Fitting a minibinder to the helices and loops of Prp

Small side chains give a binder little to hold. The site considered here, on the ribosomal processing cysteine protease Prp from Clostridia, includes a helix rich in alanine and valine, bordered by loops that carry charged and aromatic groups. The chemical problem is to cover that nonpolar surface while accommodating its polar rim. Every structure and every mutation's effect described here is a computed prediction, not a measurement.

The target sequence is: MIKVEFFVDAGDNIRGFSIKGHAEYAEYGRDIVCAAVSAVSQTAVIGLQKLLGKKPEVFQEKGKLVCMLPKDLDGEERKIGEVVFKTMYYGLEAIKNEYEGYLSLIWRRCES

The starting binder, 63 residues long, is: SNNPFMSKEEAKEILENLKELAKEDGIDIEELVKIAEEYEEDDEKFILLVGYIAFYVIMARSQ

This is the structural model for those sequences.
């Protein structure tokens, strides 16, 4: 199962996301879900890196992608982040609707 | 910068799986596959294109 978490702070600002998961040989169709999720999420990261003056913090390793916005974005940059993250969420939701057992997609409250 | 979810080798295998799945469902991806294969020497672009093809096939199956 691929697990996607979007982080929202106390002010309802979207702070970022984490994606964890991997392909396993035994499950038909999971390989393509992982590929689709990776394309949608990487596109969102590319968008943030191109559109924001202050770059997001990105951590990558096998089976894990984390992208977090800087805390000191202005109102315009926070809105850009919100639009990009919501677009990413809706793209992933469309994937989940076809492959419900392969993708977990949740919003998580964070303190920071 | 490699994709954290798949290697180039895994992306090649996924592309073969996509061809089979698309054929079973009557989804034409031949031109998309040709485009992705043109970038086979560029790992980052190839992996990204395979991911877009996967997304396309998933969305096409929903209709």
């Amino acid at each position: 199962m691929i697990k996607v978490e979007f982080f929202v702070d106390a002010g309802d600002n979207i702070r970022g996301f984490s994606i964890k998961g991997h392909a396993e040989y035994a499950e038909y169709g999971r390989d393509i879900v992982c590929a689709a999720v990776s394309a949608v999420s990487q596109t969102a990261v590319i968008g943030l890196q191109k559109l924001l003056g202050k770059k997001p913090e990105v951590f990558q390793e096998k089976g894990k992608l984390v992208c977090m916005l800087p805390k000191d974005l202005d109102g315009e940059e926070r809105k850009i982040g919100e639009v990009v993250f919501k677009t990413m969420y809706y793209g992933l939701e469309a994937i989940k609707n076809e492959y419900e057992g392969y993708l977990s997609l949740i919003w998580r409250r964070c303190e920071s | 910068s490699n994709n954290p979810f798949m290697s180039k080798e895994e992306a090649k295998e996924i592309l073969e799986n996509l061809k089979e799945l698309a054929k079973e469902d009557g989804i034409d991806i031949e031109e998309l596959v040709k485009i992705a294969e043109e970038y086979e020497e560029d790992d980052e672009k190839f992996i990204l294109l395979v991911g877009y093809i996967a997304f396309y096939v998933i969305m096409a199956r929903s209709q």

The binder meets the target through its N-terminal loop and its first and third helices. Each step mutates the working design, meaning the best binder so far, and is judged against it.

We begin with p.Glu13Met and p.Arg61Lys. Binder Glu13, in the first helix, grazes target Tyr25, while Arg61, in the third, hydrogen bonds to target Tyr99. The predicted interface is about as stable as before, and the working design stays. Met13 rests against Tyr25, and Lys61 only brushes target Glu98 and Tyr99. Either both changes matter little, or the new packing offsets the lost hydrogen bond.

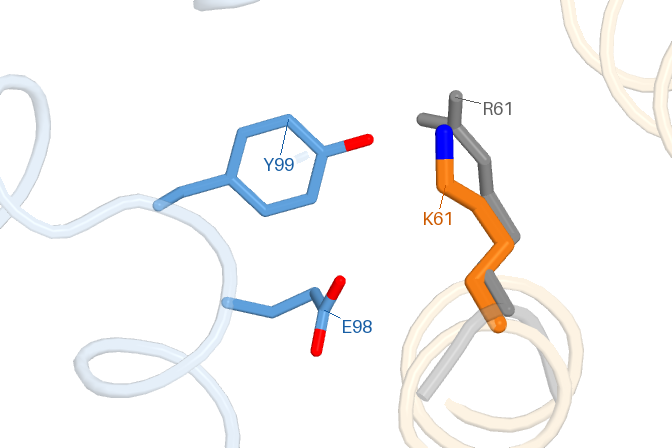
The p.Arg61Lys site near target Glu98 and Tyr99, with the old side chain gray, the new one orange and target residues blue. The close-ups each come from a single predicted structure, whose polar contacts are dashed; the description keeps to bonds found in a majority of the models.

Next come p.Leu21Glu and p.Phe55Ile. Leu21, in the first helix, lightly touches target Ile32 and Tyr99; Phe55, in the third, lies against target Ala36, Val40 and Ile95. The pair likely makes a looser binder and is dropped. Glu21 packs against target Tyr28 and Ile32, while Ile55 keeps Ala36 and Val40 but no longer reaches Ile95. The shorter reach at 55 or the charge beside a nonpolar residue could be responsible.

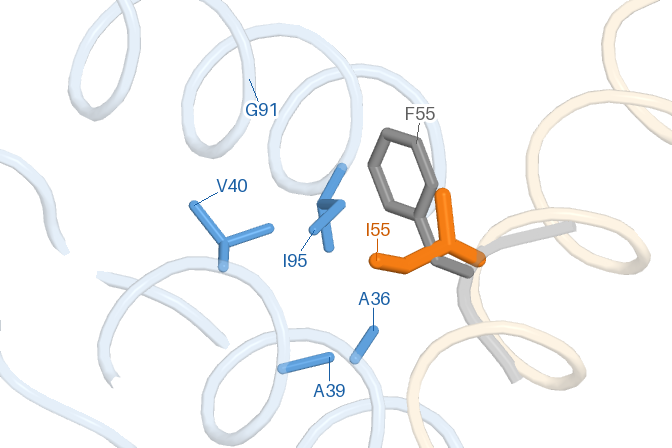
The p.Phe55Ile site with target Ala36, Val40 and Ile95.

The third step combines p.Phe5Glu and p.Ile58Val. Phe5, in the loop, nestles among target Ile19, Cys34, Ser38 and Leu65. Ile58, in the third helix, meets target Ile32, Ile95, Glu98 and Tyr99. Predicted binding is far weaker than the working design's, so neither is kept. No reliable bound arrangement emerges. Burying a carboxylate in place of an aromatic ring is probably costly, though trimming Ile58 may contribute.

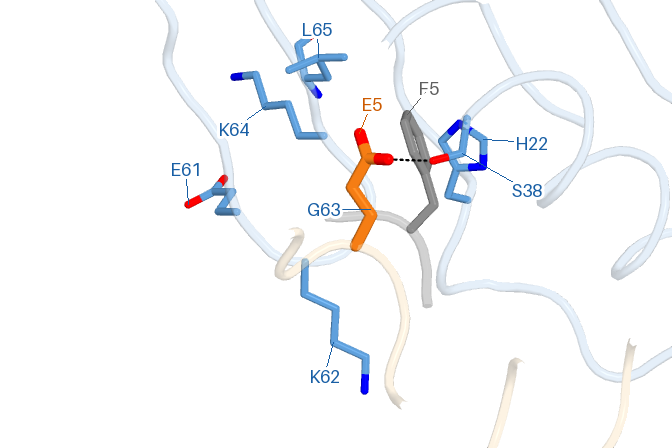
The p.Phe5Glu site with target Ser38, Gly63 and Leu65.

Now p.Asn3Gln accompanies p.Ile58Lys. Asn3, in the loop, skims target Ser38 and Gln42, and Ile58 sits in the largely nonpolar cluster just described. This variant is expected to bind much more loosely and is set aside. It cannot be placed on the target with confidence. A charged lysine between target Ile32 and Ile95 seems the likelier cause, but the two mutations are not separated.

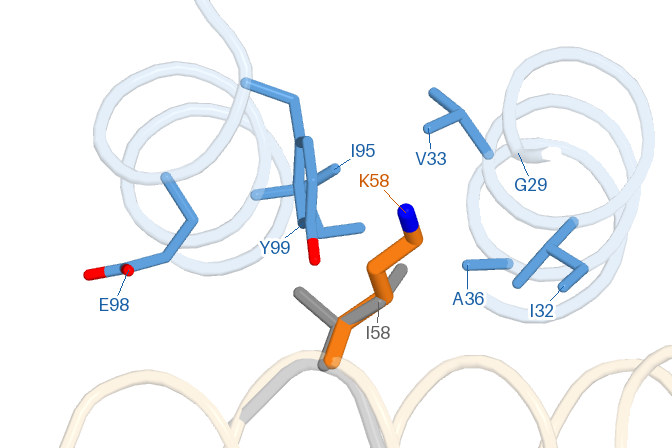
The p.Ile58Lys site with target Ile32, Ile95, Glu98 and Tyr99.

In the third helix, p.Gly51Thr and p.Tyr52Glu change two neighbors. Gly51 just touches target Ala35, Ala36 and Ala39, while Tyr52 covers Ala39 and hydrogen bonds to target Thr43. Predicted affinity falls sharply, leaving the working design unchanged. The docking is again uncertain. Threonine may crowd the space that glycine leaves between the helices, and glutamate is a poor substitute for a ring lying over alanine.

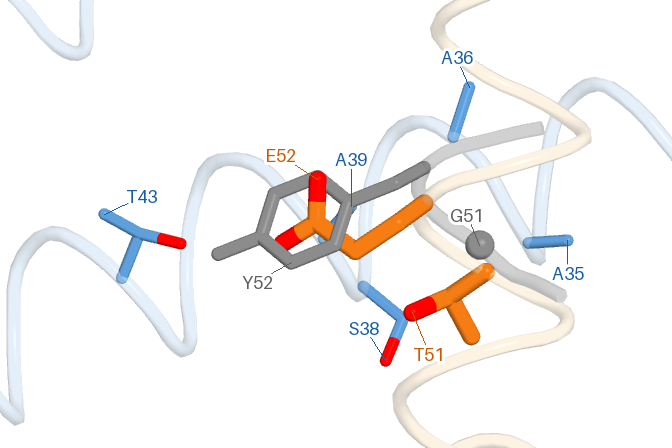
The p.Gly51Thr and p.Tyr52Glu sites with target Ala35, Ala36, Ala39 and Thr43.

The single mutation p.Ile14Asn alters a first-helix residue that packs against target Asp31, Ile32 and Ala35. The computed verdict is unfavorable, and isoleucine stays. Asn14 makes only glancing contact with target Gly29, Arg30, Asp31 and Ala35. Although the two side chains are similar in size, the polar amide apparently cannot replace the hydrocarbon's packing.

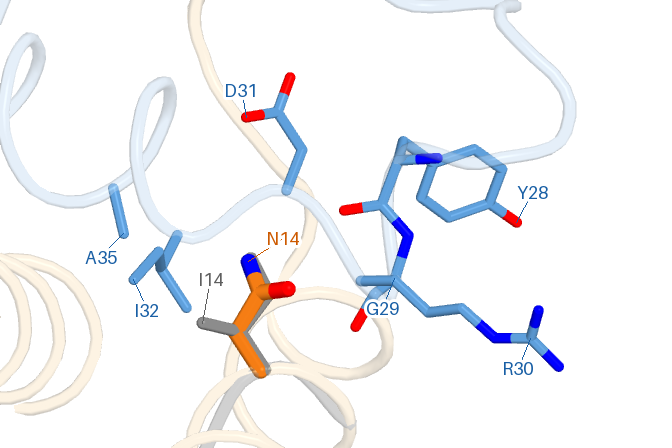
The p.Ile14Asn site with target Asp31, Ile32 and Ala35.

With p.Glu13Gln, the binder loses the charge on a residue that barely reaches target Tyr25. The modelled interface is about equally stable, so the mutation is not adopted. Gln13 has no lasting contact with the target, which suggests that neither the charge nor the faint touch contributes much.

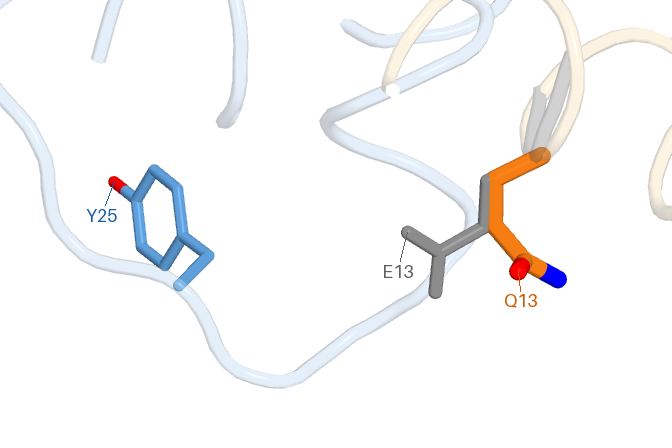
The p.Glu13Gln site near target Tyr25.

At the same position, p.Glu13Pro swaps that grazing glutamate for proline. This likely leaves the binder neither tighter nor looser, and Glu13 remains. Pro13 makes no consistent target contact, while binder Asn2 gains a backbone hydrogen bond to target Gln60. Proline usually disrupts helices, so its tolerance here suggests that the interface asks little of this position.

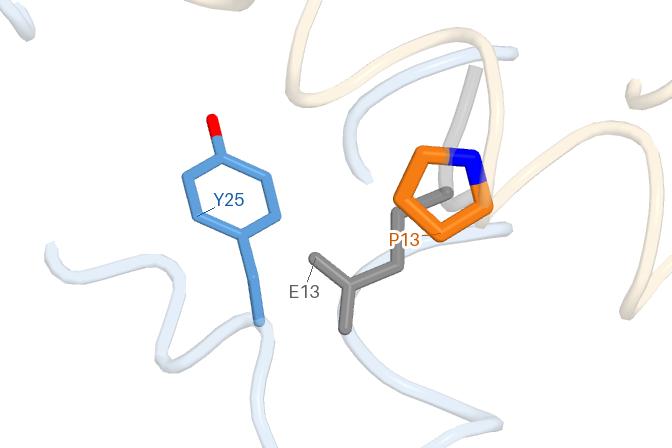
The p.Glu13Pro site near target Tyr25.

Back in the loop, p.Phe5Ile replaces the ring that contacts target Ile19, Cys34, Ser38 and Leu65. Binding is predicted to be weaker, and phenylalanine is retained. Ile5 holds on to Ser38 alone. Being hydrophobic seems insufficient here: the pocket probably needs the ring's length and breadth.

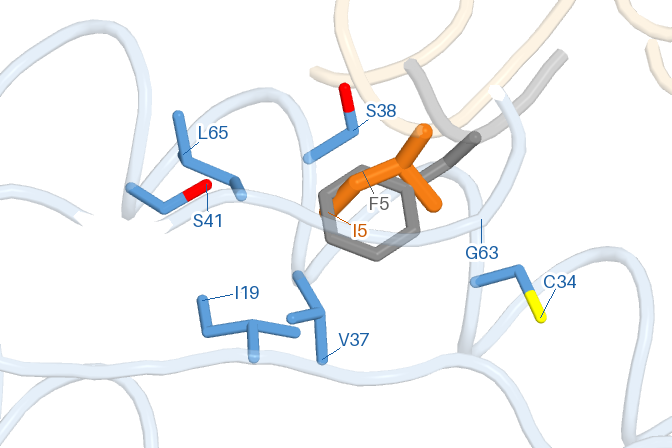
The p.Phe5Ile site with target Ile19, Cys34, Ser38 and Leu65.

The next step pairs p.Gly51Ala with p.Met59Tyr in the third helix. Gly51 skims the three target alanines, and Met59 leans on target Ala94 and Ile95. The variant is expected to bind more loosely and is discarded. Ala51 packs against target Ala39, but Tyr59 finds no steady partner. Binder Leu48 also loses target Ala39, and binder Ala54 loses target Ile32. The added methyl may nudge the helix away, or tyrosine may fail to fit where flexible methionine does.

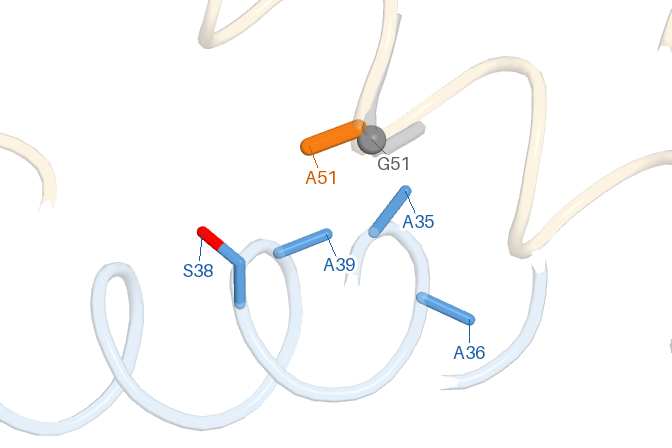
The p.Gly51Ala site with target Ala35, Ala36 and Ala39.

Then come p.Asp25Ser in the first helix and p.Glu44Asp in the third, where neither original residue has a stable target contact. Predicted affinity increases, and this becomes the working design. The new residues make no steady contact either. Elsewhere, binder Asn2 gains a backbone hydrogen bond to target Gln60, and Phe5 adds target Gly63 and Lys64. The contacts do not explain how these mutations act, and the Asn2 bond also appears with p.Glu13Pro without benefit.

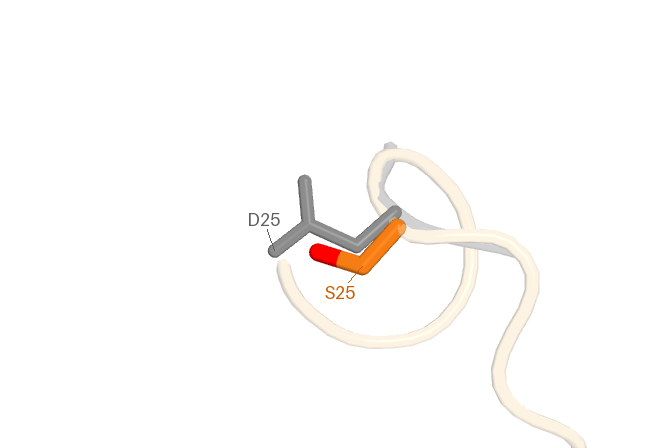
The p.Asp25Ser site, with no target residue close enough to be drawn.

On this background, p.Ile14Asn is combined with p.Ser62Ala. Ile14 packs against target Asp31, Ile32 and Ala35; Ser62, at the end of the third helix, rests on target Glu98. The predicted verdict is unfavorable, and both are left behind. Ala62 keeps its partner. Asn14 touches Asp31 and hydrogen bonds to its backbone, but gives up packing on Ile32 and Ala35, and binder Ala54 also loses Ile32. Given its earlier result alone, asparagine is the likely cause, with the hydrogen bond failing to repay the lost packing.

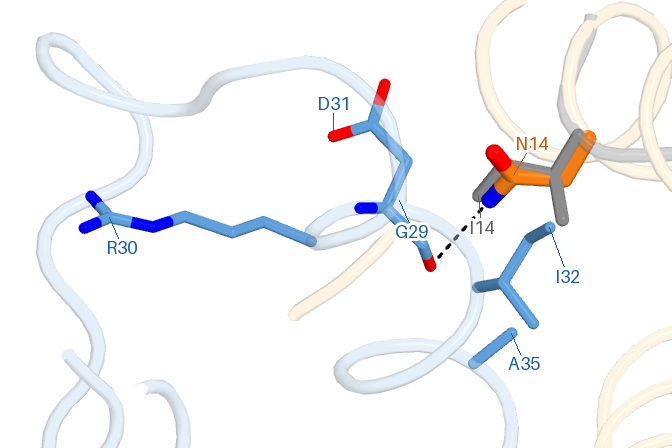
The p.Ile14Asn site with target Arg30, Asp31, Ile32 and Ala35.

The mutation p.Met6Val shortens a loop residue that sits on target Ala35. The resulting interface is predicted to be more stable, and valine joins the working design. Val6 keeps the same partner, while binder Ala54 loses its contact with Ala35. The contacts offer no clear explanation, though a compact, branched side chain may steady the loop beside Phe5.

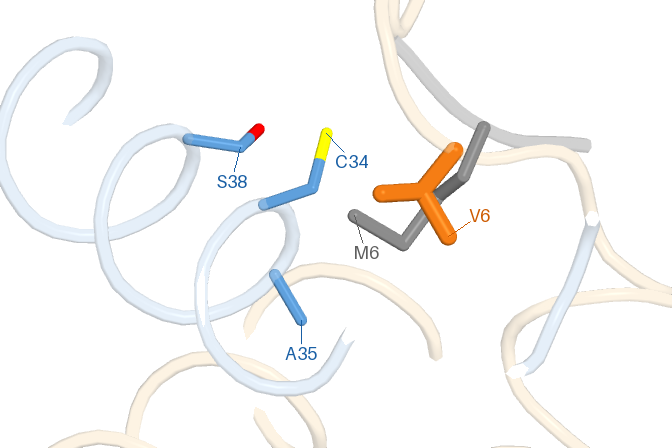
The p.Met6Val site with target Cys34, Ala35 and Ser38.

Next, p.Asn17Tyr is paired with p.Ser62Ala. Asn17, in the first helix, by now only brushes target Arg30 and Ile32, and Ser62 rests on target Glu98. Together they likely make a tighter binder, and both are carried forward. Tyr17 packs against Arg30 and Ile32, Ala62 stays on Glu98, and binder Ile14 loses Ile32. An aromatic ring can cover both isoleucine and the nonpolar stretch of arginine, while alanine favors a helix. Either could help, since neither is tested alone.

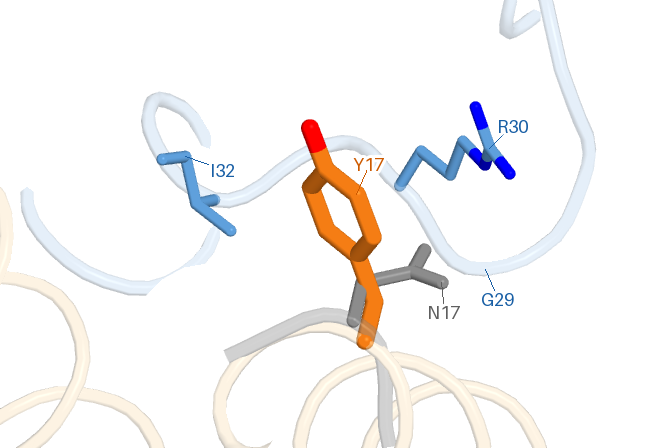
The p.Asn17Tyr site with target Gly29, Arg30 and Ile32.

With p.Ile58Phe, a ring replaces the side chain now packed against target Ile32, Glu98 and Tyr99. Predicted binding is far weaker, so Ile58 stays. Phe58 actually touches more of the target: Ile32, Val33, Ala36, Ile95 and Tyr99. Binder Ile14 regains target Ile32, and Phe55 reaches target Gly91. However, binder Phe5, Ile14 and Ala54 lose target Cys34, Gly29 and Ile32, respectively. The ring may act as a wedge, gaining neighbors while disturbing the wider fit.

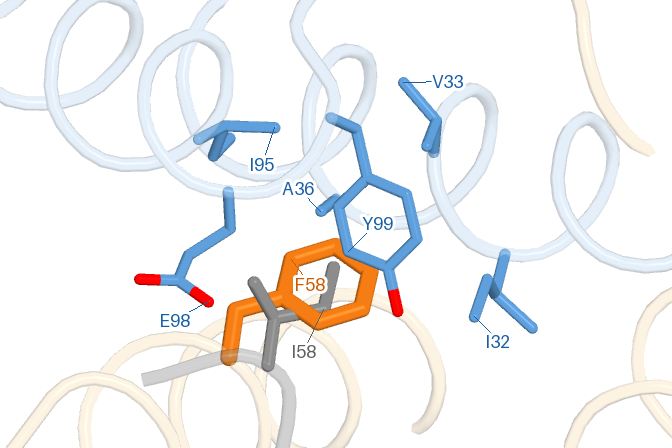
The p.Ile58Phe site with target Ile32, Val33, Ala36, Ile95 and Tyr99.

Near the N terminus, p.Asn2Tyr changes the residue that makes a backbone hydrogen bond to target Gln60. The variant is expected to bind more loosely and is not kept. Tyr2 preserves that bond but adds no packing, and binder Phe5 loses target Cys34. The bulkier residue may shift the loop enough to seat Phe5 less well.

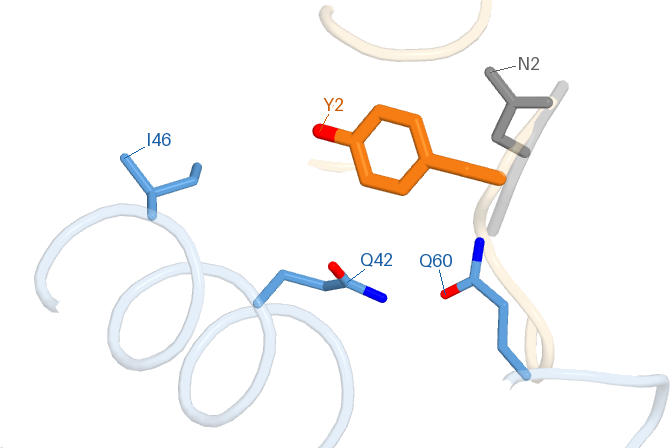
The p.Asn2Tyr site with target Gln42, Ile46 and Gln60.

In the same loop come p.Asn3Ser and p.Pro4Ala. Asn3 now hydrogen bonds to target Ser38, while Pro4 packs against target Gln60 and forms a backbone hydrogen bond with target Gly63. Computed affinity decreases, and the working design stands. Ser3 bonds instead to target Glu61, backbone to backbone. Ala4 only skims the target from Gln60 to Gly63, and binder Phe5 loses Ser38. Losing proline's rigidity, asparagine's hydrogen bond or both probably changes how the loop lies.

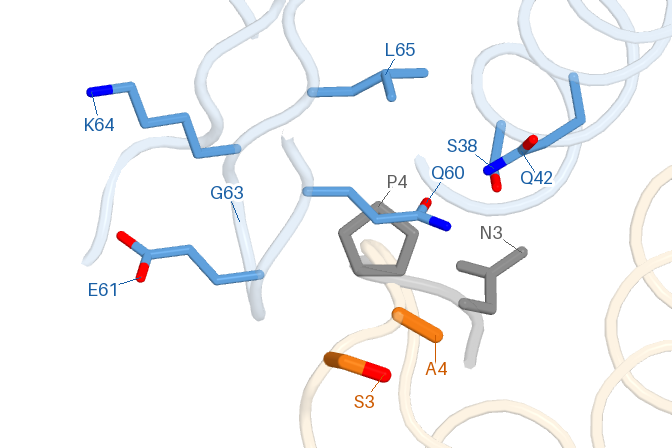
The p.Asn3Ser and p.Pro4Ala sites with target Ser38, Gln60, Glu61 and Gly63.

Returning to the third helix, p.Gly51Ser comes with p.Ala54Leu. Gly51 lies just against target Ala35, Ala36 and Ala39, and Ala54 packs on target Ile32 and Ala36. The predicted verdict is strongly unfavorable, so both are dropped. No dependable bound structure is found. Each mutation adds bulk where the helices approach closely, and either could hold them apart.

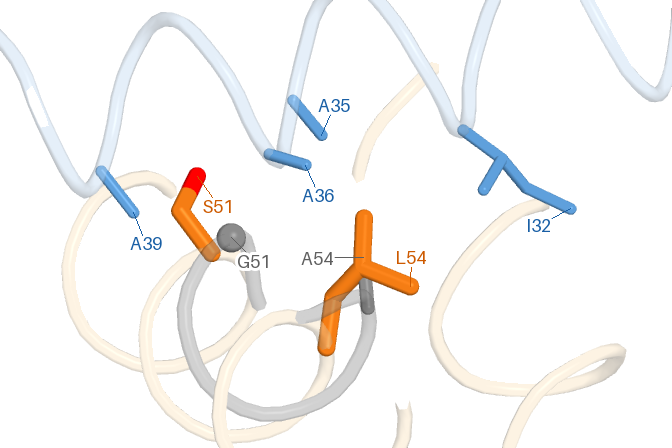
The p.Gly51Ser and p.Ala54Leu sites with target Ile32, Ala35, Ala36 and Ala39.

The best design overall carries p.Met6Val, p.Asn17Tyr, p.Asp25Ser, p.Glu44Asp and p.Ser62Ala. It is predicted to bind far better than the starting binder, with a confidently modelled interface.

Its sequence is: SNNPFVSKEEAKEILEYLKELAKESGIDIEELVKIAEEYEEDDDKFILLVGYIAFYVIMARAQ

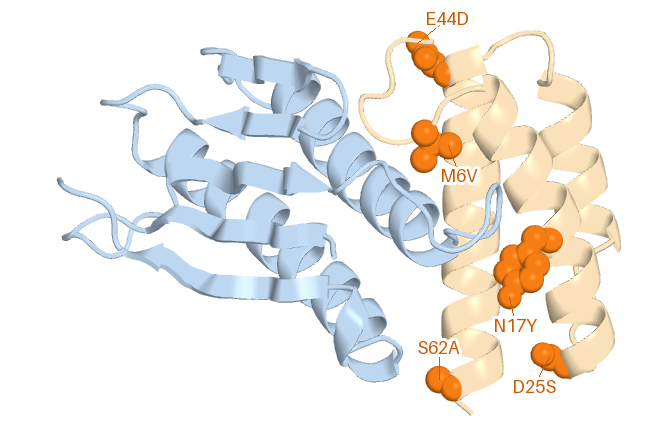
The final complex, with the target pale blue, the binder pale orange and side chains that differ from the start shown as orange spheres.

For this target, the predictions favor nonpolar side chains of closely matched size. In the binder's loop, they favor aromatic Phe5 in the pocket formed by target Ile19, Cys34, Ser38 and Leu65, with compact Val6 over target Ala35. Asn2, Asn3 and Pro4 supply hydrogen bonds and probably position that ring. In the first helix, the preference is for hydrophobic Ile14, with Tyr17 and Leu18 covering target Ile32, while position 13 tolerates varied chemistry. Ser25 and Asp44 are favored as a pair, for reasons that remain unclear.

Along the third helix, the predictions favor tiny Gly51 and Ala54 against the target's alanine-rich face. Around them, binder Tyr52 reaches target Ala39 and Thr43, Phe55 covers Val40 and Ile95, Ile58 fits between Ile32 and Tyr99, and Met59 meets Ala94 and Ile95. Much of this helix's evidence comes from paired mutations, so the individual preferences are less certain. What the predictions disfavor is charge in the nonpolar contacts, a smaller side chain at 5, a polar amide at 14, a large ring at 2 or 58, and added bulk at 51 and 54, where the binder appears to need to lie close against the target.